The target, a putative zinc ribbon domain-containing protein from Sebaldella (possibly one domain of it): MAEKICQSCAMTLNEEKYHGTNNDGSKNEDYCIFCFKDGDFTYEITMNEMVDKGIDFLKRFGGLNDKNREGIREILNIMYSGLKRWIE

The starting binder, a 123-residue nanobody: QVQLQESGGGLVQAGSSLRLACAATGSSFRFNLMGWYRQAPGKQRGMVAIIFRFGNTFYADSVKGRFTISRDNAKNTVYLQMNSLKPEDTATYYCHAATFMAPDDDGDSFNYWGQGTQVTVSS

Here is the predicted structure of the unmutated complex.
């Protein structure tokens, strides 16, 4: 897969305008504009908190139930744990 | 402008099959999450099946074993194969696609819904 994704939130980085910005204003190659701006992350959270927000997102649209919660949490953990921001 | 275009709905007899398709157009995004939801009159919209970009799937209990969700990432298209249809499956079926699952305050920036396709199952 040659598709670029944000190394913080997994958003697809297909278009220049969605790339984050470095301290000098240049395009950041790893992170999207919603996660990384002016050389810094736009929010401070743990990976577990990112996973919890993904769970809340699915709950809002009715995609979450008692039977799928832990499976979805596991998939989100796998997805985020492979991204540069969360690897350590 | 991203648009989700659903197809494949209709009126069928109980026990029949239908295949729904939903193609995303107007964007180069590959969606991290796609899915099908349904709403019957007087009920809240509920999840039928969801699929993640990497192929992991989850189903409502009421459709497990009868419905199969799949996706074609190259075409930005999600499908729902509906077998052994029952009158209880009668609903408007909505396609859903989302690119962004990070913490954001507006929640809707890359979260899209189709206009819905009617599935009616007569006994």

The site has two main parts. The target's loop around Thr12 and Asn14 offers hydrogen bonds to the binder's CDR1, while a largely hydrophobic helical surface, including target Phe57, Leu58, Phe61, Ile72 and Ile75, meets CDR2, CDR3 and the framework. Residues are numbered sequentially along each chain, not by an antibody scheme.

All structures and binding effects here are computed, and only experiments could confirm them. Each variant is made from and compared with the parent sequence, the best design up to that point. Every swap is in the binder.

What does Ser28→Asn + Phe29→Glu in CDR1 do to the starting design?

Prediction: The variant is a better predicted binder and becomes the parent sequence. Phe29 only rests against target Tyr18, whereas Glu29 keeps that contact and hydrogen-bonds to target Thr12 and the backbone of Leu13, Asn14 and Glu15. Asn28 retains a backbone bond to target Asn14, gives up the serine's other bond there, and adds a backbone bond to Glu15. A carboxylate suits a row of backbone NH groups, which plausibly outweighs the like charge of target Glu15, although the two swaps share the credit.

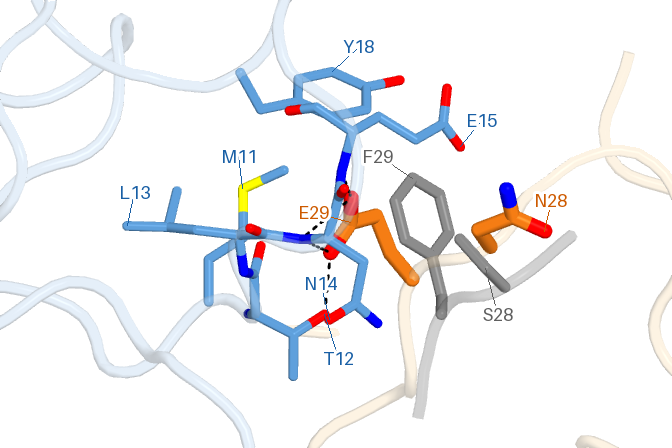
Ser28→Asn + Phe29→Glu, with old side chains in gray, new ones in orange, and target Met11 to Glu15 and Tyr18 in blue. Each close-up shows one of several predicted models, with close polar atoms joined by dashes; the text goes by what most predictions agree on, which may be fewer bonds.

How does Asp104→Glu + Asp108→Tyr in CDR3 fare?

Prediction: Predicted binding is about the same, and the parent sequence stays. Asp104 only grazes target Thr42 and Tyr43, while Asp108 forms a salt bridge with target Arg60. Neither replacement finds a lasting contact, which suggests that the bridge contributes little.

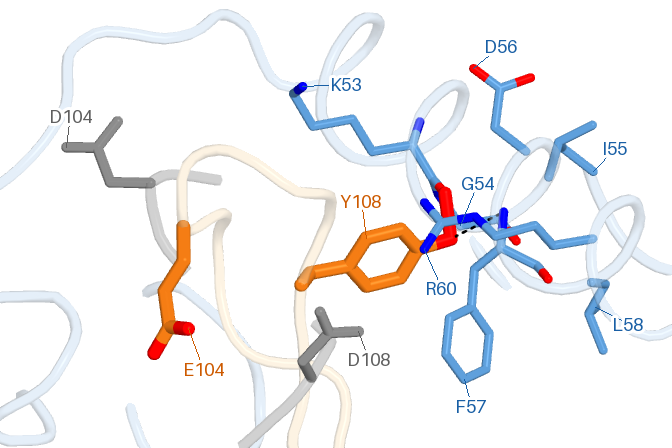
Asp104→Glu + Asp108→Tyr near target Lys53 to Leu58 and Arg60, with the old binder laid onto the new pose.

What follows from Phe52→Leu in CDR2 + Ala102→Leu in CDR3?

Prediction: This is a poorer predicted binder, so neither swap is kept. Phe52 lies against target Ile75, and Leu52 reaches Leu76 and Met79 as well. Leu102 meets target Cys9, Phe34 and Tyr43, where alanine has no stable partner. In CDR1, however, hydrogen bonds to target Thr12 and Glu15 disappear, so the added packing may come at the expense of the polar fit.

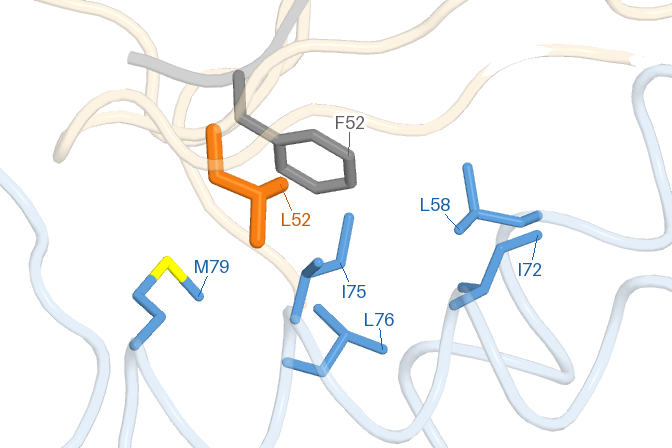
Phe52→Leu beside target Leu58, Ile72, Ile75, Leu76 and Met79.

What is the effect of Ser27→His in CDR1?

Prediction: The variant is about level with the parent sequence in predicted binding and is not adopted. Serine brushes target Glu15, and histidine brushes target Tyr18 instead. A few contacts shift elsewhere, including the loss of binder Asn28's backbone bond to target Glu15, with no clear net cost.

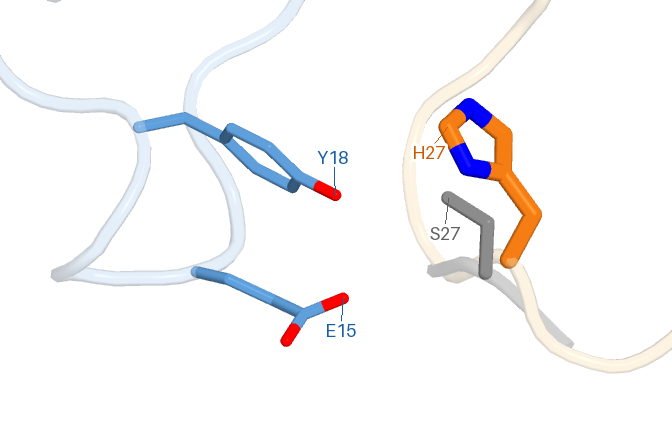
Ser27→His beside target Glu15 and Tyr18.

And Ser27→Asp at the same position?

Prediction: Aspartate makes a far poorer predicted binder, and serine stays. A light touch on target Glu15 becomes a close approach of two negative charges, and binder Asn28 loses its backbone bonds to both target Asn14 and Glu15. Repulsion probably displaces this stretch of CDR1. Unlike binder Glu29, Asp27 has no hydrogen bonds to the target to compensate.

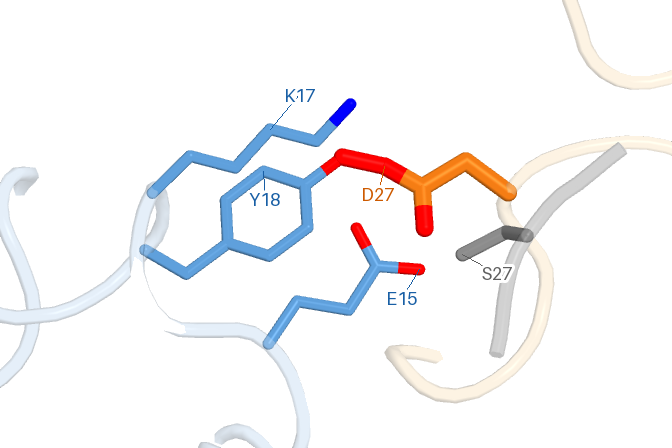
Ser27→Asp beside target Glu15, Lys17 and Tyr18.

How does the design respond to Arg53→Leu in CDR2?

Prediction: It is a better predicted binder, and Leu53 joins the parent sequence. Arginine hydrogen-bonds to the backbone of target Ala10 and lies against Thr12, while leucine only skims target Ile5 and Thr12. These local contacts do not explain the gain. Removing a long side chain that is costly to desolvate may let the binder settle differently, as binder His96 now meets target Phe61 and binder Phe100 meets target Met50 and Lys53.

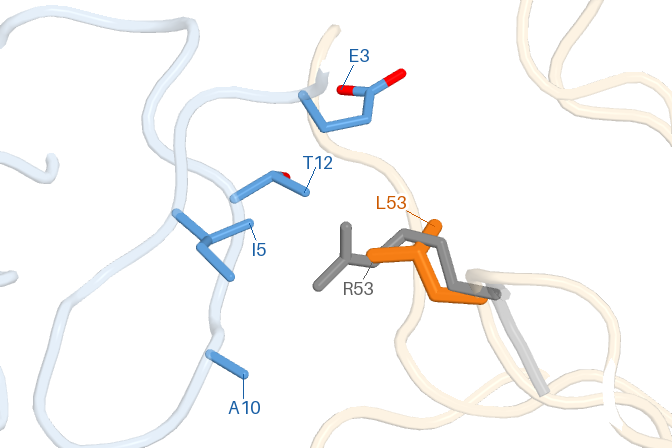
Arg53→Leu beside target Glu3, Ile5, Ala10 and Thr12.

What happens with Glu29→His in CDR1 + Ile50→Tyr in CDR2?

Prediction: The pair gives a much poorer predicted binder and is dropped. His29 still bonds to target Thr12 and touches Met11, but lacks glutamate's three bonds to the target backbone. Tyr50 presses on target Gly63, which isoleucine hardly reaches. The lost bonds are a likely cause, though the bulkier tyrosine may contribute.

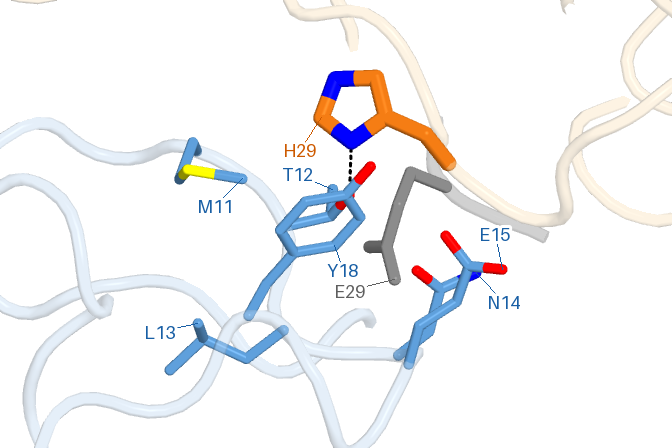
Glu29→His against target Met11 to Glu15 and Tyr18.

Where does Glu29→Tyr in CDR1 + Phe110→Ile in CDR3 lead?

Prediction: It leads to a far poorer predicted binder, leaving the parent sequence unchanged. Tyr29 keeps contact with target Tyr18, but a single backbone bond to Asn14 replaces the glutamate's network. Ile110 scarcely reaches target Met11 and Tyr18, on which the phenylalanine ring rests. Both positions lose contacts, so the cost cannot be assigned to either alone.

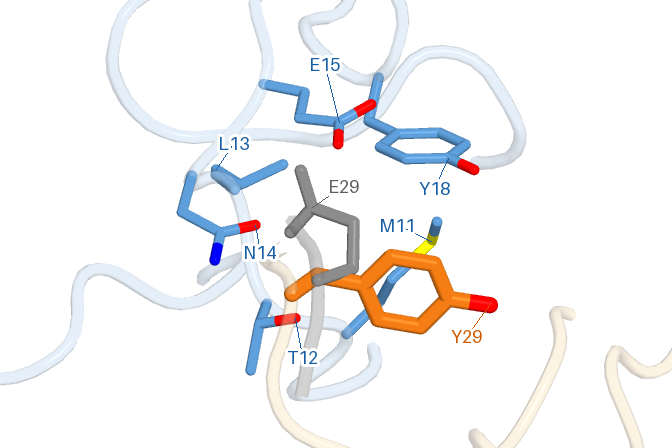
Glu29→Tyr against target Met11 to Glu15 and Tyr18.

What does Ser27→Gly in CDR1 do?

Prediction: The variant is a much poorer predicted binder and is set aside. Losing serine's faint contact with target Glu15 seems too little to explain this, but binder Glu29 also loses its bonds to target Thr12 and Leu13, and binder Asn28 its bond to Glu15. Since histidine is tolerated here, the trouble may be glycine's flexibility loosening the loop.

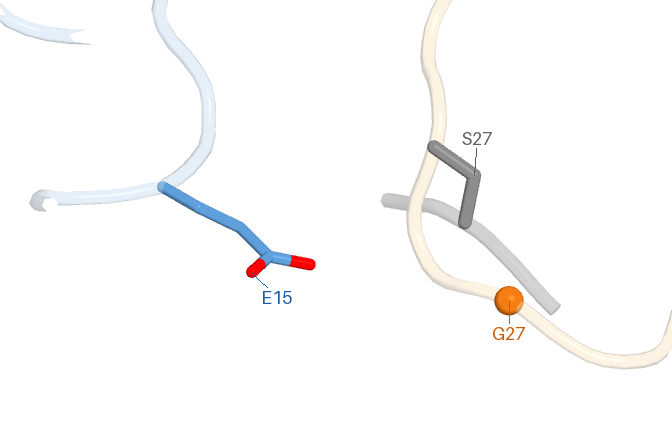
Ser27→Gly beside target Glu15.

How does Glu29→Asp in CDR1 + Ala98→Pro in CDR3 compare?

Prediction: A far poorer predicted binder results, and both swaps are discarded. Asp29 preserves the charge and most of the hydrogen bonds but, one carbon shorter, loses target Leu13 and Tyr18. Pro98 touches target Phe57 as alanine does, while other CDR3 contacts with target Met11, Met50 and Lys53 vanish. Shorter reach, proline's constraint on the backbone, or both could be responsible.

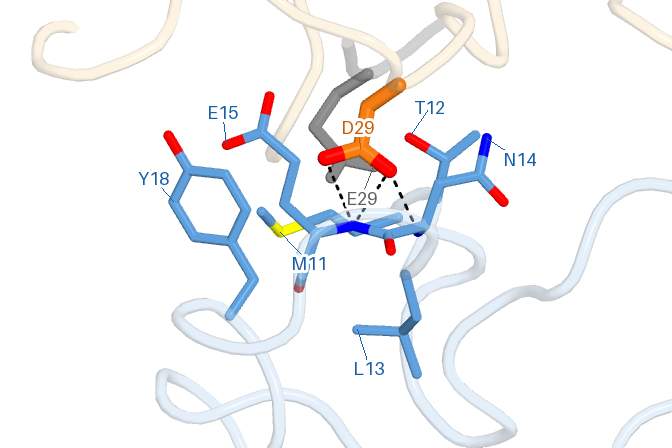
Glu29→Asp against target Met11 to Glu15 and Tyr18.

What comes of Asp105→Asn + Phe110→Ile, both in CDR3?

Prediction: This variant is a poorer predicted binder and is not carried forward. Position 105 gives up only a glancing contact with target Arg60, whereas position 110 loses its packing against target Met11 and Tyr18. Both variants containing Ile110 fall behind, which hints that the aromatic ring matters, but neither tests that swap alone.

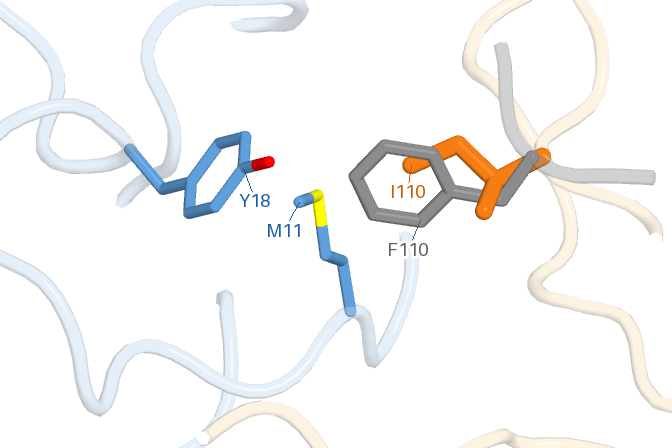
Phe110→Ile beside target Met11 and Tyr18.

What happens with Phe100→Leu in CDR3?

Prediction: Leucine gives a better predicted binder, which becomes the parent sequence. Phenylalanine covers target Met50, Lys53, Gly54 and Phe57, and leucine keeps only Lys53 and Phe57. Meanwhile binder Ser27 gains a hydrogen bond to target Glu15, and binder Glu29 and Asn32 settle against target Met11 and Ala10, respectively. A smaller hydrophobic group on the helix may allow CDR1 to sit more snugly.

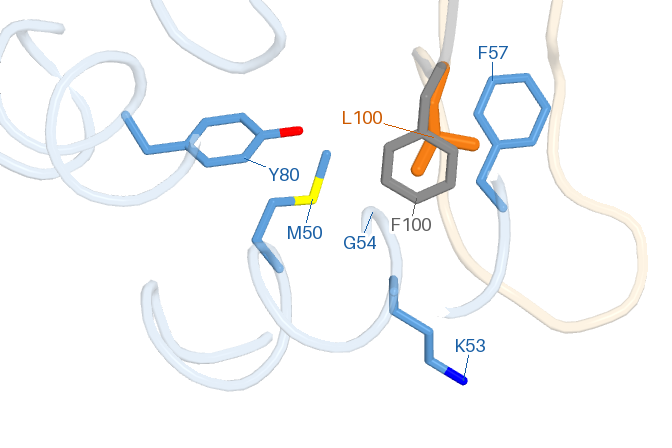
Phe100→Leu beside target Met50, Lys53, Gly54, Phe57 and Tyr80.

How does Thr99→Tyr in CDR3 fare?

Prediction: It is a far poorer predicted binder, so threonine remains. Thr99 sits against target Met11, which the larger tyrosine only grazes. Binder Ile50 gains contacts with target Leu58 and Ile72, but CDR1 loses hydrogen bonds to target Ala10 and Glu15. The ring probably cannot occupy threonine's space and shifts the binder.

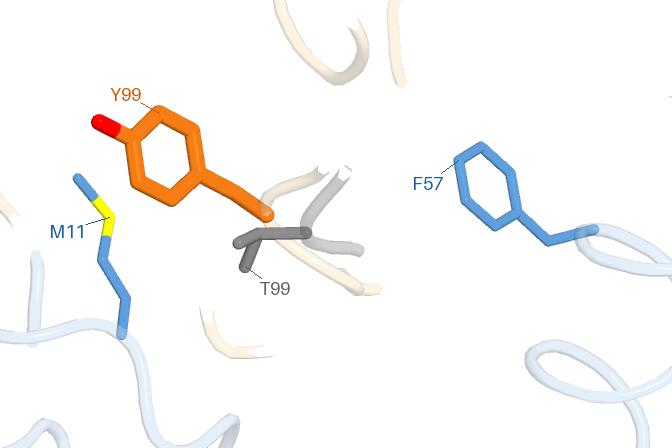
Thr99→Tyr beside target Met11 and Phe57.

What is the effect of Pro103→Trp in CDR3?

Prediction: The swap yields a poorer predicted binder and is not kept. Proline nestles against target Tyr43, Met50 and Lys53, while tryptophan keeps Tyr43 and trades the other two for Phe34. The three CDR1 contacts that accompany Leu100 also disappear, suggesting that compact, rigid proline helps position the binder.

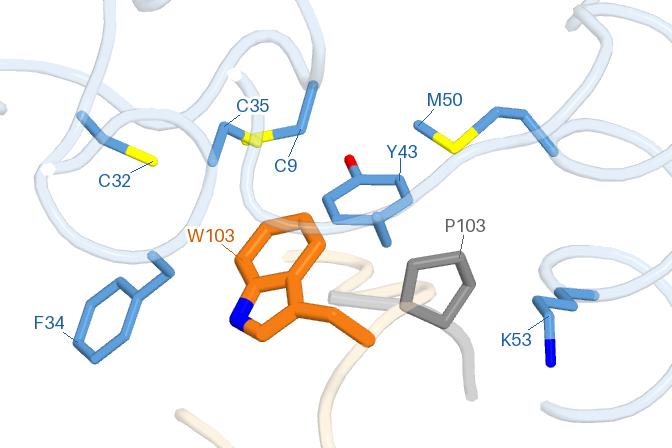
Pro103→Trp among target residues including Phe34, Tyr43, Met50 and Lys53.

What does Thr99→Pro in CDR3 bring?

Prediction: The result is a much poorer predicted binder, and the parent sequence stands. Proline gives up threonine's contact with target Met11 and only brushes Phe57, while binder Glu29 also parts from Met11. Tyrosine and proline differ greatly in shape yet both weaken this contact, so threonine's fit against the methionine appears important.

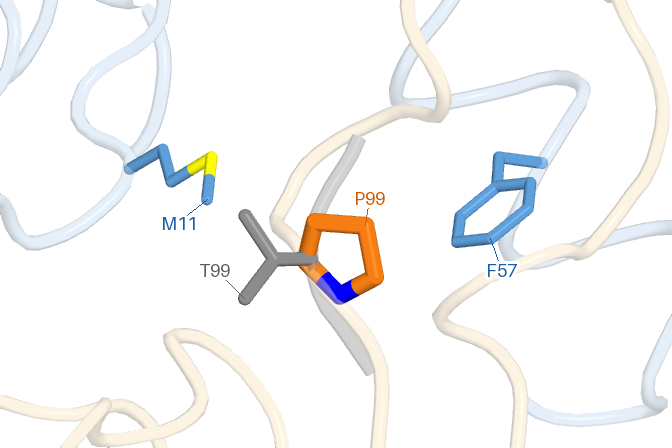
Thr99→Pro beside target Met11 and Phe57.

How does the design respond to Glu29→Leu in CDR1?

Prediction: It becomes a far poorer predicted binder, so glutamate is retained. Leucine touches only target Tyr18, and its side chain cannot hydrogen-bond to Thr12 or the backbone of Leu13, Asn14 and Glu15. This variant isolates position 29 and supports the inference that its polar network is worth more than hydrophobic contact.

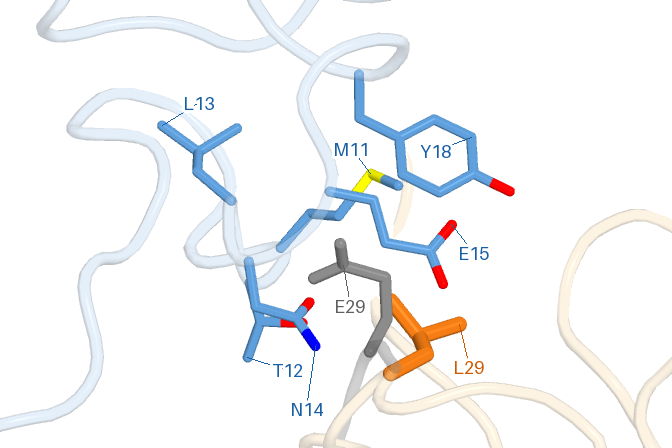
Glu29→Leu against target Met11 to Glu15 and Tyr18.

What follows from Asn28→Leu in CDR1 + Leu100→Tyr in CDR3?

Prediction: Together they make a much poorer predicted binder, and neither is adopted. Leu28 keeps the backbone bond to target Asn14 but loses the one to Glu15. Tyr100 leaves target Lys53 and Phe57 for Cys9, Met11 and Phe34, the patch that binder Met101 covers in the parent sequence. This fits a preference for leucine over aromatic rings at position 100, though the two effects cannot be separated.

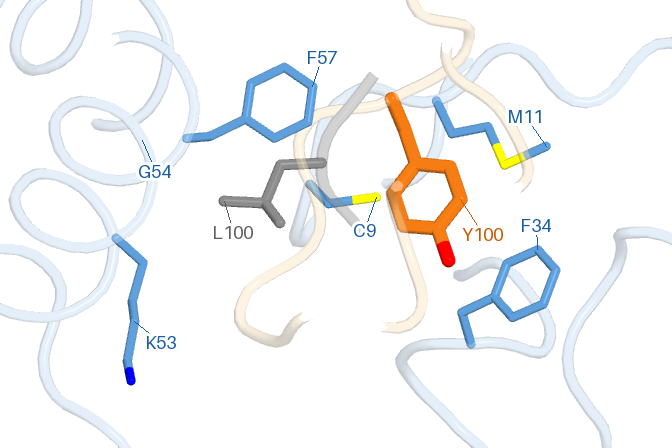
Leu100→Tyr with target Cys9, Met11, Phe34, Lys53, Gly54 and Phe57.

What comes of Ala98→Glu in CDR3?

Prediction: Glutamate makes a poorer predicted binder, and alanine stays. Ala98 touches both target Phe57 and Phe61, whereas Glu98 keeps only Phe57, and CDR1 contacts with target Ala10, Met11 and Glu15 are lost. A longer, charged side chain probably suits this aromatic patch less well than a methyl group.

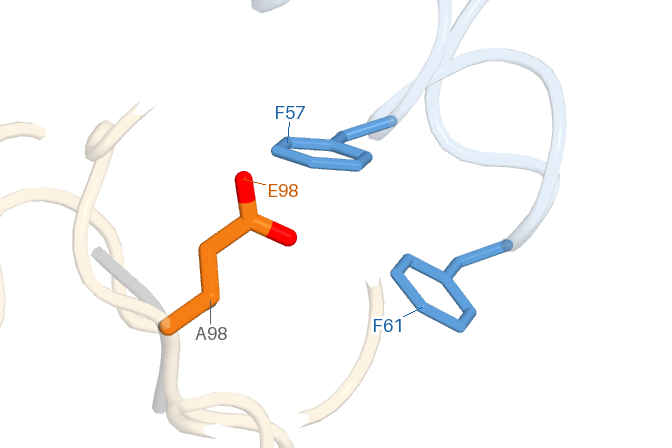
Ala98→Glu beside target Phe57 and Phe61.

The best design overall carries Ser28→Asn + Phe29→Glu + Arg53→Leu + Phe100→Leu. It is a far better predicted binder than the starting nanobody, and its interface is modelled with confidence.

Its sequence: QVQLQESGGGLVQAGSSLRLACAATGSNERFNLMGWYRQAPGKQRGMVAIIFLFGNTFYADSVKGRFTISRDNAKNTVYLQMNSLKPEDTATYYCHAATLMAPDDDGDSFNYWGQGTQVTVSS

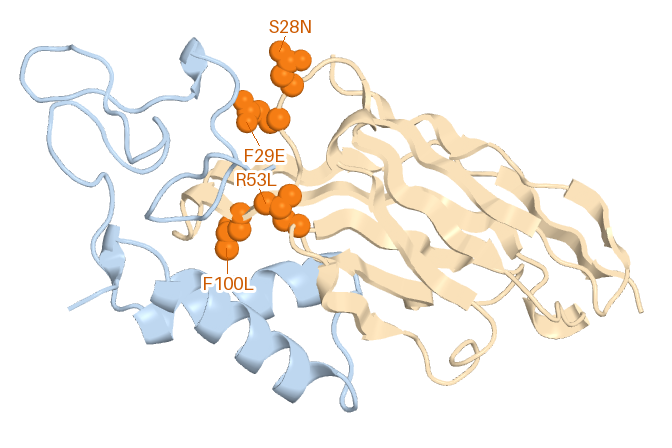
The whole final complex, with the target in pale blue, the binder in pale orange and the side chains that differ from the start as orange spheres.

Against the target's loop from Thr12 to Glu15, the predictions favor a precise polar fit. Binder Glu29 has both the reach and the acceptor atoms to engage the loop's backbone, supported by backbone bonds from Asn28 and Arg30. Binder position 27 accepts serine or histidine, while aspartate and glycine are strongly disfavored.

On the target's helices, the predictions favor hydrophobic side chains of fitting size: binder Ala98 and Leu100 against target Phe57, and binder Pro103 against target Met50 and Lys53. Binder Tyr37 and Trp113 cover target Phe61, and binder Phe52 and Phe58 cover target Ile72 and Ile75, although no variant tests these four individually. Near the target's Ala10 and Met11, the binder is predicted to do best with leucine in place of arginine at 53, threonine at 99 and probably an aromatic ring at 110.

The swaps to avoid are those that strip hydrogen bonds from binder position 29, put glutamate at 98, put proline at 99, or add large rings at 99 or 103. Extra contacts alone do not make a better predicted binder, and packing on this target appears most useful when it leaves CDR1 seated on the loop.